User: The target is pyridoxal 5'-phosphate synthase subunit PdxT from Actinomycetes: MLVGIFALQGGVAEHADMVEQLGAHTRWVRKVEDFDGLDALILPGGESTTMNKLIDTFGLRERLARAVGEVPTLGTCAGLILLSQLGALDVDVKRNAFGPQVDSASMDLSWDGKAVRAAFIRAPKVTRVGPGVKVCSRLESGEIVGVRSGKTVGISFHPELTGDTTVHAELLDM

The starting minibinder is: QTALERFKELFREALERAKDEDQLWDAFNYFQYFAYYEAGGGLSDDEAEEFIEYLLELFLDFFFNQ

Computed backbone of the complex, before any changes:
């Protein structure tokens, strides 16, 4: 099983290490040809404006949009925003949506009834979900931080920074 | 020398030492991760945003113009 890590920004090494702990192989995805032959795709976080600039500068947008439609995909933080922008998740997302108490914090969340250790860093929140989007995780205050539509998963938090493999394992089992 | 000026200098040095495109990407990933996730090692939010913009501009300059 070969998992592409969209290696433009973010915890790229952390995502790759987690995937390899789960028994799969990884490839850095930085060029159009790197999308070929993937079984799954991970879109790490980072700064959303920079991510979009890199995507356009390196001519990746069309191939990325196709790959997201072809294989199970996980987007974390800015990756969630990107999945919304691509239309792969029918959601609206607000950037930098949480105050300092939530941002730069780790906490336990429920992901479809399973405990997940989440880290929040400049995190977005989901402000609307469309038909066919399942809410998989919320803060206790009600804010949506994790969603799924078909084989596409978006989360506001960084399990790659806490070492929690729950969401990545779900991705690999799709 | 401010922290921001020091970080900019360190990043340029890392790009100058890079021997191929993968090493340019690795330098960019490291410093962007540091600036975005580590709150820029004591940089204010405005300084971190400035540093993130600087990282992108200089990376692209080295990548395409050597």
């Amino acid at each position: 099983m070969l998992v592409g890590i969209f290696a433009l920004q973010g915890g790229v090494a952390e995502h790759a290490d987690m995937v390899e702990q789960l028994g799969a192989h990884t490839r850095w995805v930085r060029k159009v040809e790197d999308f070929d032959g993937l079984d799954a795709l991970i879109l790490p976080g980072g700064e959303s404006t920079t991510m979009n600039k890199l995507i356009d500068t390196f001519g990746l947008r069309e191939r990325l949009a196709r790959a997201v439609g072809e294989v199970p995909t996980l987007g974390t933080c800015a990756g969630l925003i990107l999945l919304s922008q691509l239309g792969a998740l029918d959601v609206d997302v607000k950037r930098n949506a949480f105050g300092p108490q939530v941002d730069s914090a780790s906490m336990d969340l429920s992901w479809d009834g399973k405990a997940v250790r989440a880290a929040f860093i400049r995190a977005p929140k989901v402000t609307r979900v469309g038909p066919g989007v399942k809410v998989c995780s919320r803060l206790e205050s009600g804010e949506i931080v994790g969603v799924r539509s078909g084989k596409t998963v978006g989360i506001s938090f960084h399990p790659e920074l806490t070492g929690d493999t729950t969401v990545h394992a779900e991705l690999l089992d799709m | 020398q401010t922290a921001l000026e020091r970080f900019k200098e360190l990043f340029r040095e890392a790009l100058e030492r890079a021997k191929d495109e993968d090493q340019l990407w690795d330098a960019f990933n490291y410093f962007q991760y540091f600036a975005y996730y580590e709150a820029g090692g004591g940089l204010s939010d405005d300084e971190a945003e400035e540093f993130i913009e600087y990282l992108l501009e200089l990376f692209l300059d080295f990548f395409f113009n050597q």

Expert: All structures and binding effects here are computed, not measured, and may be mistaken.

User: Binder Leu56 rests against target Thr50, Lys53 and Leu54, and binder Phe63 against target Phe58. Does Leu56Pro+Phe63Gln give better affinity than the starting design has?

Expert: No, poorer predicted affinity, so the start remains the incumbent. Gln63 still meets target Phe58, but Pro56 keeps only Thr50, and the salt bridges to target Arg30 disappear. Proline probably distorts the binder's third helix, though neither swap is isolated.

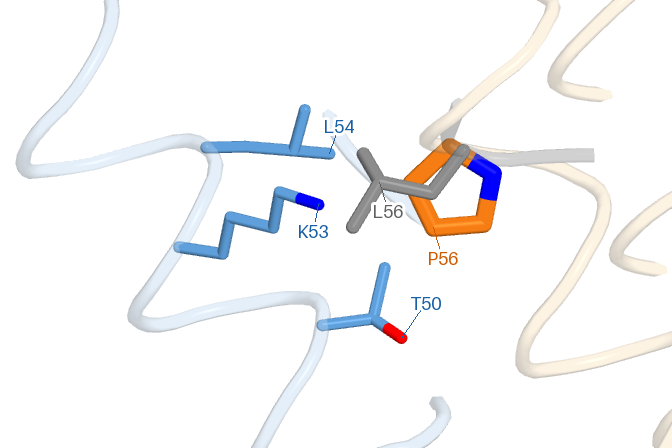
Leu56Pro beside target Thr50, Lys53 and Leu54, with the old side chain gray, the new one orange and target residues blue. These views use one predicted model apiece and draw its polar contacts as dashes; the text counts only contacts that most of the models share.

User: Binder Tyr37 touches target Gly10, Ile121 and His158 and hydrogen-bonds to Gly46's backbone; binder Phe59 covers target Leu54 and Phe58. Does Tyr37Trp+Phe59Ile improve or worsen binding?

Expert: It greatly worsens predicted binding. Trp37 lies against target Ile121 and Leu161 without the hydrogen bond, and Ile59 has no lasting contact. Tryptophan may be too bulky, or isoleucine too short to cover the hydrophobic patch.

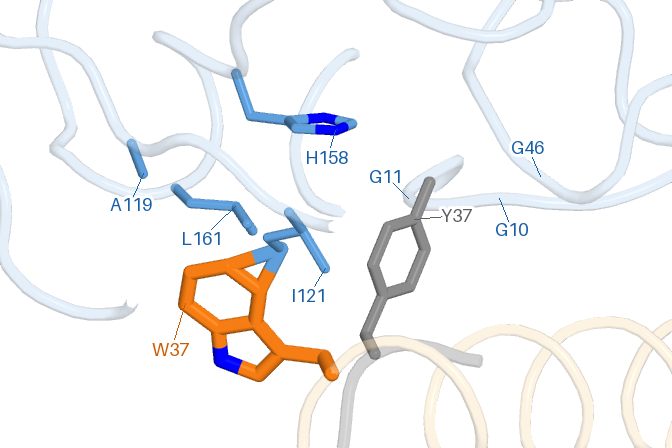
Tyr37Trp among target Gly10, Gly46, Ile121, His158 and Leu161.

User: Binder Asp22 forms a salt bridge with target Arg30, while binder Asn29 only grazes the target around Leu8 and Arg30. Does the Asp22Glu+Asn29Gln mutant lose affinity?

Expert: No, predicted affinity is preserved, and the incumbent stays. Glu22 drops the bridge, but Gln29 contacts target Leu8 and hydrogen-bonds to Arg30, which may compensate.

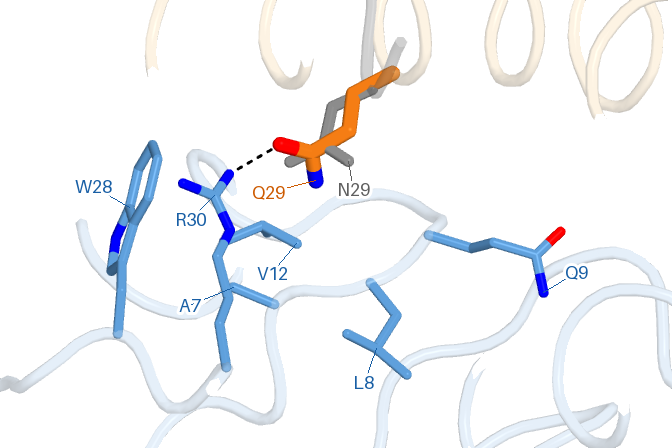
Asn29Gln near target Leu8, Gln9, Val12 and Arg30.

User: Binder Trp25 nestles among target Leu8, Arg30, Leu54 and Phe58; binder Tyr36 touches target Gly46 and Glu47 and hydrogen-bonds to Gly46 and Arg122. With Trp25Met+Tyr36His, would the complex be more or less stable?

Expert: Far less stable, as modelled. Met25 misses target Leu54, and His36 touches target Gly46 and Arg122 without hydrogen bonds. Reduced hydrophobic cover and lost polar contacts could both contribute.

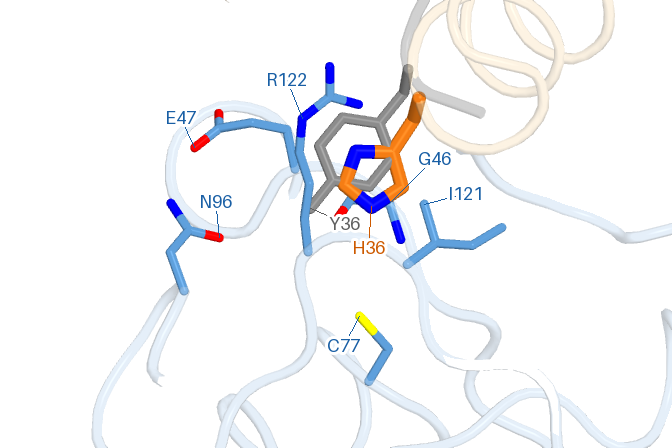
Tyr36His beside target Gly46, Glu47 and Arg122.

User: Binder Tyr37 sits against target Gly10, Gly46, Ile121 and His158, while binder Ala48 has no regular partner. Up, down, or flat: binding after Tyr37Thr+Ala48Ile?

Expert: Up, by prediction, making this mutant the incumbent. Thr37 touches only target Ile121, and Ile48 makes no consistent contact. However, binder Gln32, Tyr33 and Tyr36 gain hydrogen bonds to the target's Gly10 backbone, Glu160 and His158, respectively. The smaller threonine may let its helix settle closer, though either swap could be responsible.

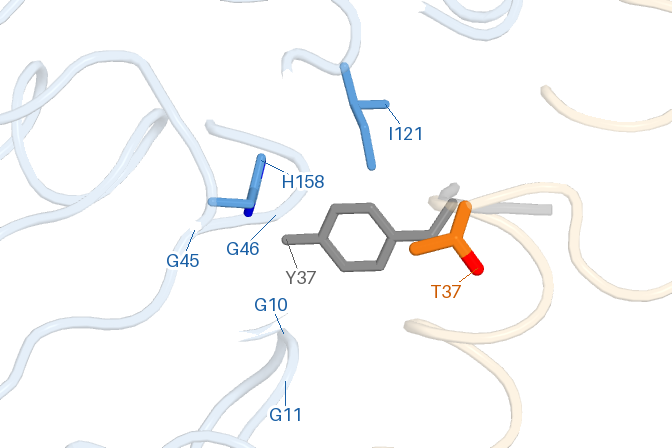
Tyr37Thr among target Gly10, Gly46, Ile121 and His158.

User: Binder Glu21 now pairs with target Lys31, and binder Phe59 still covers target Leu54 and Phe58. Is Glu21Arg+Phe59Lys harmful or helpful?

Expert: Very harmful, the prediction suggests. No reliable bound arrangement emerges, so new contacts are unknown. Plausibly, arginine repels target Lys31 while lysine brings a charge onto a hydrophobic patch.

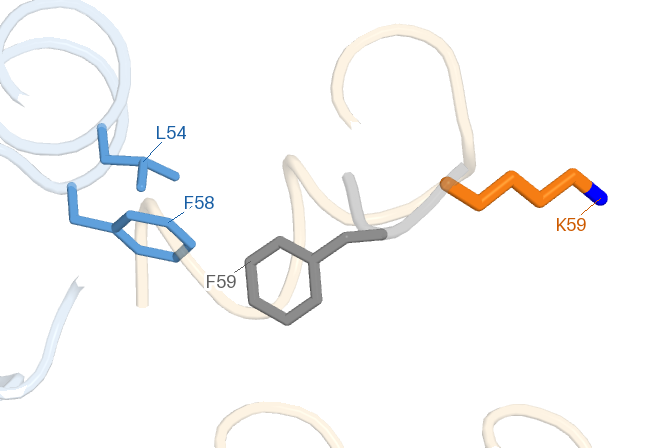
Phe59Lys overlaid on the incumbent's pose, beside target Leu54 and Phe58.

User: Binder Gln32 hydrogen-bonds to target Gln9 and Gly10; binder Tyr33 touches target Gly10, Gly11, Glu14 and Leu161 and hydrogen-bonds to Glu160. Does Gln32Thr+Tyr33Arg give better affinity than the incumbent has?

Expert: No, about equal predicted affinity, so it is not kept. Thr32 retains the bond to target Gly10, and Arg33 covers both target glycines while forming a salt bridge with Glu14. That bridge may offset the hydrogen bonds lost here and nearby.

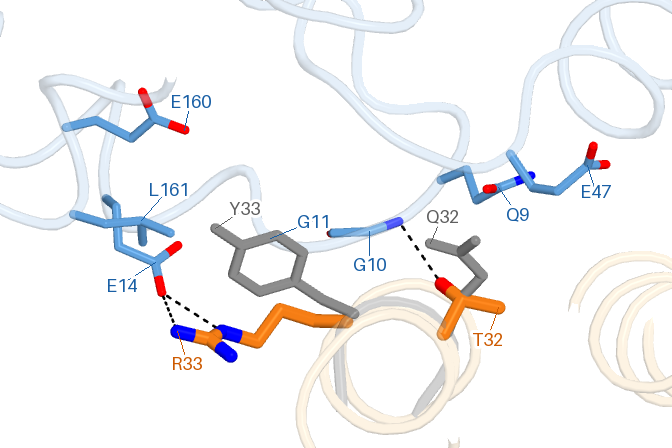
Gln32Thr+Tyr33Arg near target Gln9, Gly10, Gly11 and Glu14.

User: Binder Tyr33 spans the target from those glycines to Glu160, and binder Glu38 forms a salt bridge with target Arg122. Does Tyr33His+Glu38Asp improve or worsen binding?

Expert: Neither; the prediction looks neutral, and the incumbent stands. His33 keeps only target Gly10 and Gly11, and the shorter Asp38 loses the bridge. Covering the glycines may matter more than either polar link.

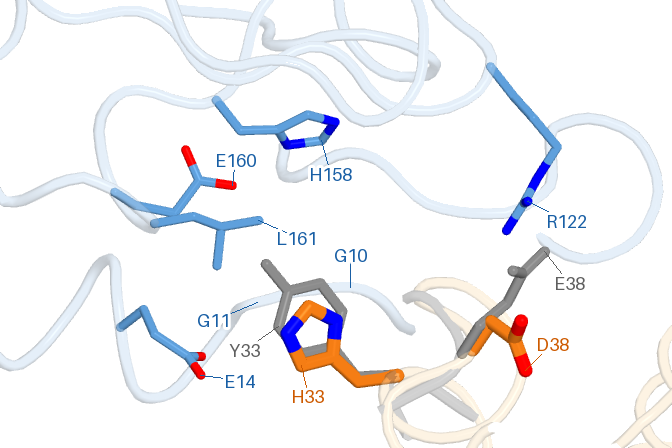
Tyr33His+Glu38Asp with target Gly10, Gly11, Arg122 and Glu160.

User: Binder Leu56 contacts target Thr50, Lys53 and Leu54, next to binder Phe59 on target Leu54 and Phe58. Does the Leu56Lys+Phe59Tyr mutant lose affinity?

Expert: Yes, predicted affinity falls sharply, and the binder's placement is too uncertain to read contacts. Lysine may repel target Lys53, and tyrosine's hydroxyl may be costly to bury.

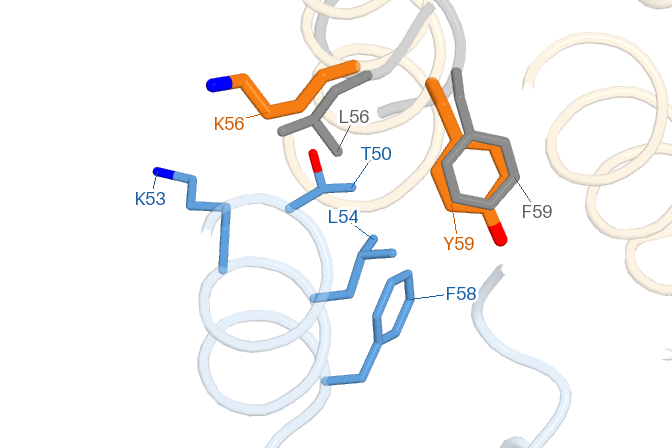
Leu56Lys+Phe59Tyr overlaid on the incumbent's pose, with target Thr50, Lys53, Leu54 and Phe58.

User: Binder Phe28 leans on target Leu54; binder Tyr36 touches target Gly46 and hydrogen-bonds to Ile121, Arg122 and His158. With Phe28Ile+Tyr36Phe, would the complex be more or less stable?

Expert: Less stable, as computed. Ile28 loses its contact, and Phe36 meets target Gly46 and Arg122 without hydrogen bonds. Binder Asp45 replaces Glu38 as that arginine's salt-bridge partner. Either the lost packing or the missing hydroxyl could explain the decline.

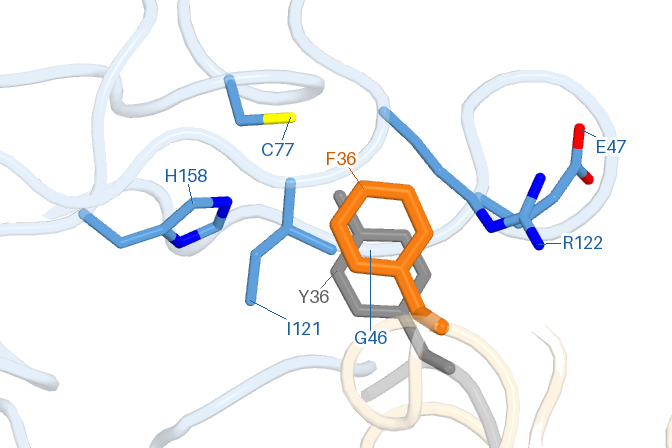
Tyr36Phe among target Gly46, Ile121, Arg122 and His158.

User: Binder Tyr36 has those same hydrogen bonds, and binder Asp45 just brushes target Pro100. Up, down, or flat: binding after Tyr36Asp+Asp45His?

Expert: Down, by prediction. Asp36 gains a salt bridge to target Arg122 but leaves Ile121 and His158, and His45 finds no partner. The bridge may not repay the cost of taking a carboxylate out of water.

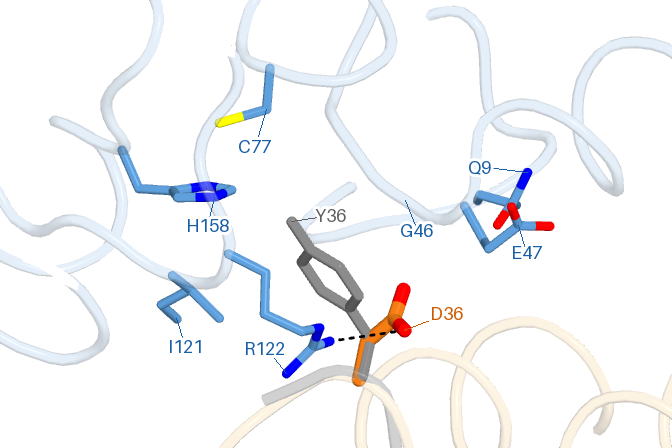
Tyr36Asp beside target Gly46, Ile121, Arg122 and His158.

User: Binder Tyr36 reaches target Gly46, Ile121, Arg122 and His158, while binder Phe63 meets target Phe58. Is Tyr36Thr+Phe63Tyr harmful or helpful?

Expert: Neither, apparently; predicted binding is similar, and the incumbent stays. Thr36 keeps target Gly46 and, through its own backbone, the bond to Arg122. Tyr63 still meets target Phe58. The ring and hydroxyl of binder Tyr36 thus seem replaceable by a small, neutral, polar side chain.

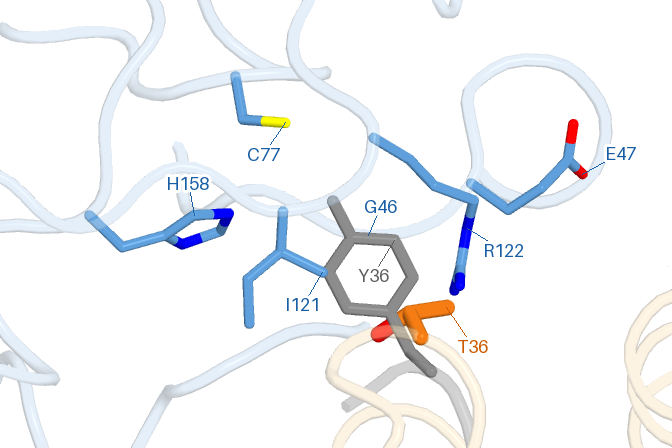
Tyr36Thr near target Gly46, Ile121, Arg122 and His158.

User: Binder Trp25 lies against target Leu8, Arg30 and Phe58, and binder Glu38 pairs with target Arg122. Does Trp25Gln+Glu38Arg give better affinity than the incumbent has?

Expert: No, computed affinity is about equal, so neither swap is kept. Arg38 loses the bridge. Gln25 leaves target Phe58 but still touches Leu8 and Arg30, and its new hydrogen bond to Leu8's backbone may make up for the missing ring.

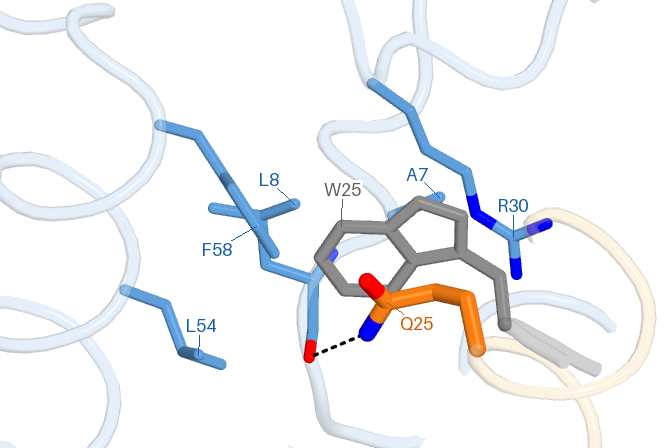
Trp25Gln among target Leu8, Arg30 and Phe58.

User: Binder Asp22 now only skims target Arg30, while binder Tyr33 covers target Gly10, Gly11, Glu14 and Leu161 and bonds to Glu160. Does Asp22Gln+Tyr33Ser improve or worsen binding?

Expert: It worsens predicted binding severely. Gln22 hydrogen-bonds to target Arg30, but Ser33 loses touch with the target, and binder Asn29 and Gln32 shed hydrogen bonds. Unlike arginine or histidine, serine is probably too short to cover the glycines.

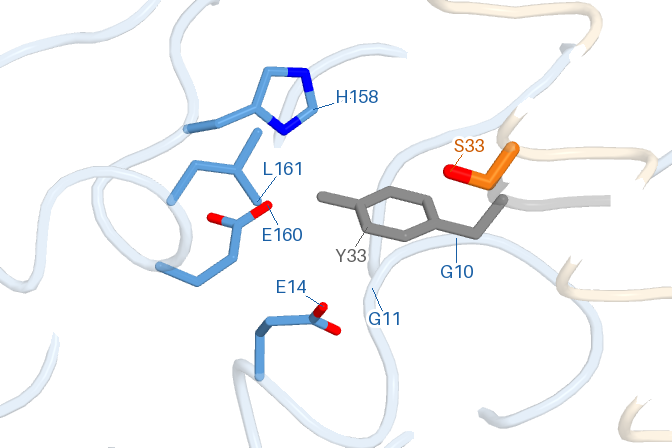
Tyr33Ser facing target Gly10, Gly11, Glu14, Glu160 and Leu161.

User: Binder Phe28 touches target Leu54, and binder Leu56 touches target Thr50, Lys53 and Leu54. Does the Phe28Tyr+Leu56His mutant lose affinity?

Expert: No, it gains predicted affinity and becomes the incumbent. Tyr28 keeps target Leu54 and adds packing and a hydrogen bond with Gln9, while His56 retains leucine's partners. Binder Tyr36 loses its bond to target His158, and binder Glu53 approaches the like-charged target Glu47. The added hydroxyl may outweigh those costs, although histidine could contribute too.

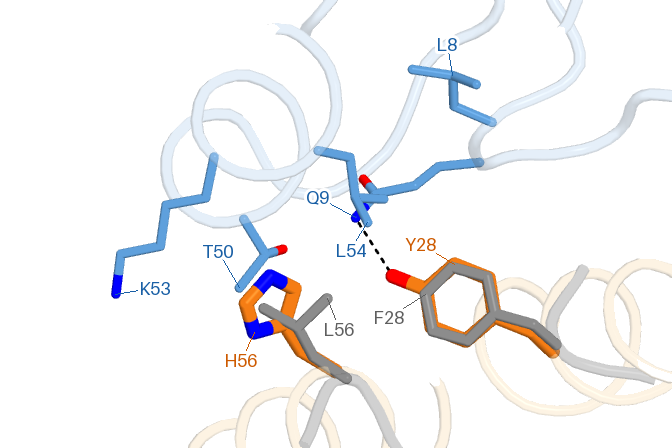
Phe28Tyr+Leu56His with target Gln9, Thr50, Lys53 and Leu54.

User: Binder Asp22 scarcely reaches target Arg30, and binder Trp25 rests on target Leu8, Arg30 and Phe58. With Asp22Glu+Trp25Met, would the complex be more or less stable?

Expert: Much less stable in the prediction, with no trustworthy pose to inspect. Glu22 appears in an earlier neutral mutant, whereas Met25 twice accompanies a large loss. Methionine is the likelier cause, perhaps because it offers neither tryptophan's broad face nor glutamine's hydrogen bond.

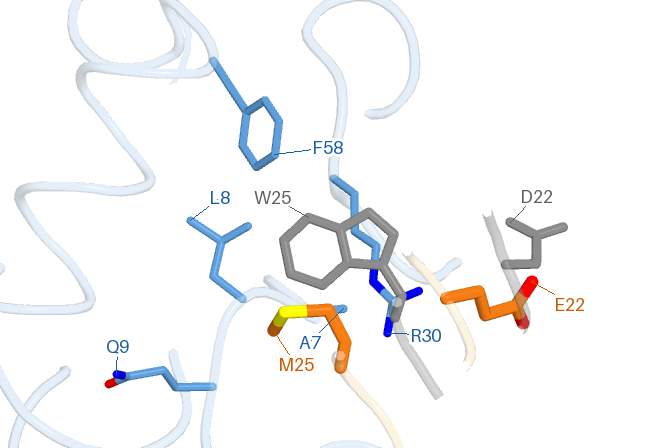
Asp22Glu+Trp25Met near target Leu8, Arg30 and Phe58.

User: Binder Asn29 touches target Val12 and hydrogen-bonds to Arg30 and Leu8's backbone; binder Gly40, in a loop, has no regular partner. Up, down, or flat: binding after Asn29Val+Gly40Phe?

Expert: Flat, as predicted, so the incumbent holds. Val29 fits against target Leu8, Gln9 and Val12, binder Trp25 regains target Leu54, and Phe40 stays unengaged. Extra packing seems to balance the lost hydrogen bonds, including binder Gln32's to target Gln9.

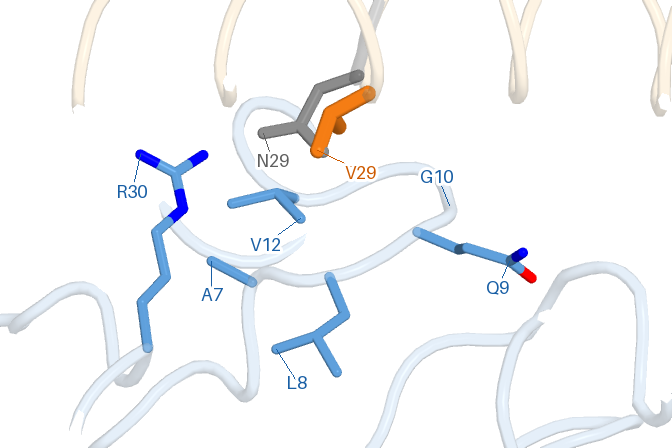
Asn29Val beside target Leu8, Gln9, Val12 and Arg30.

User: Which design comes out best overall?

Expert: The best predicted binder carries Phe28Tyr+Tyr37Thr+Ala48Ile+Leu56His: QTALERFKELFREALERAKDEDQLWDAYNYFQYFAYTEAGGGLSDDEIEEFIEYLHELFLDFFFNQ

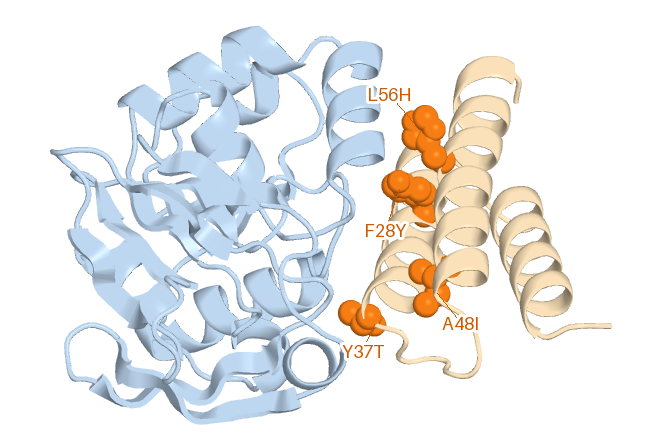
The final complex, with the target pale blue, the binder pale orange and side chains that differ from the start as orange spheres.

User: What does this target want from a binder?

Expert: The predictions favor two complementary binder helices, though paired swaps make single-position lessons tentative.

The second helix lines the target's loops with packing and hydrogen bonds. It favors tryptophan or glutamine at 25, tyrosine at 28 to reach target Gln9, and enough length at 33 to cover target Gly10 and Gly11. Neutral, hydroxyl-bearing tyrosine or threonine suits 36, and compact threonine suits 37. Binder positions 29, 32 and 38 look more forgiving.

The third helix covers target Leu54 and Phe58 with hydrophobic side chains: binder Phe59, whose every replacement accompanies a large predicted loss, along with Leu60, Phe63 and Phe64. Histidine or leucine fits at 56.

The predictions disfavor mutants with methionine at 25, isoleucine at 28, serine at 33, histidine, phenylalanine or aspartate at 36, tryptophan at 37, or proline or lysine at 56. Keeping the target's glycines and hydrophobic patch covered appears to matter more than adding a salt bridge.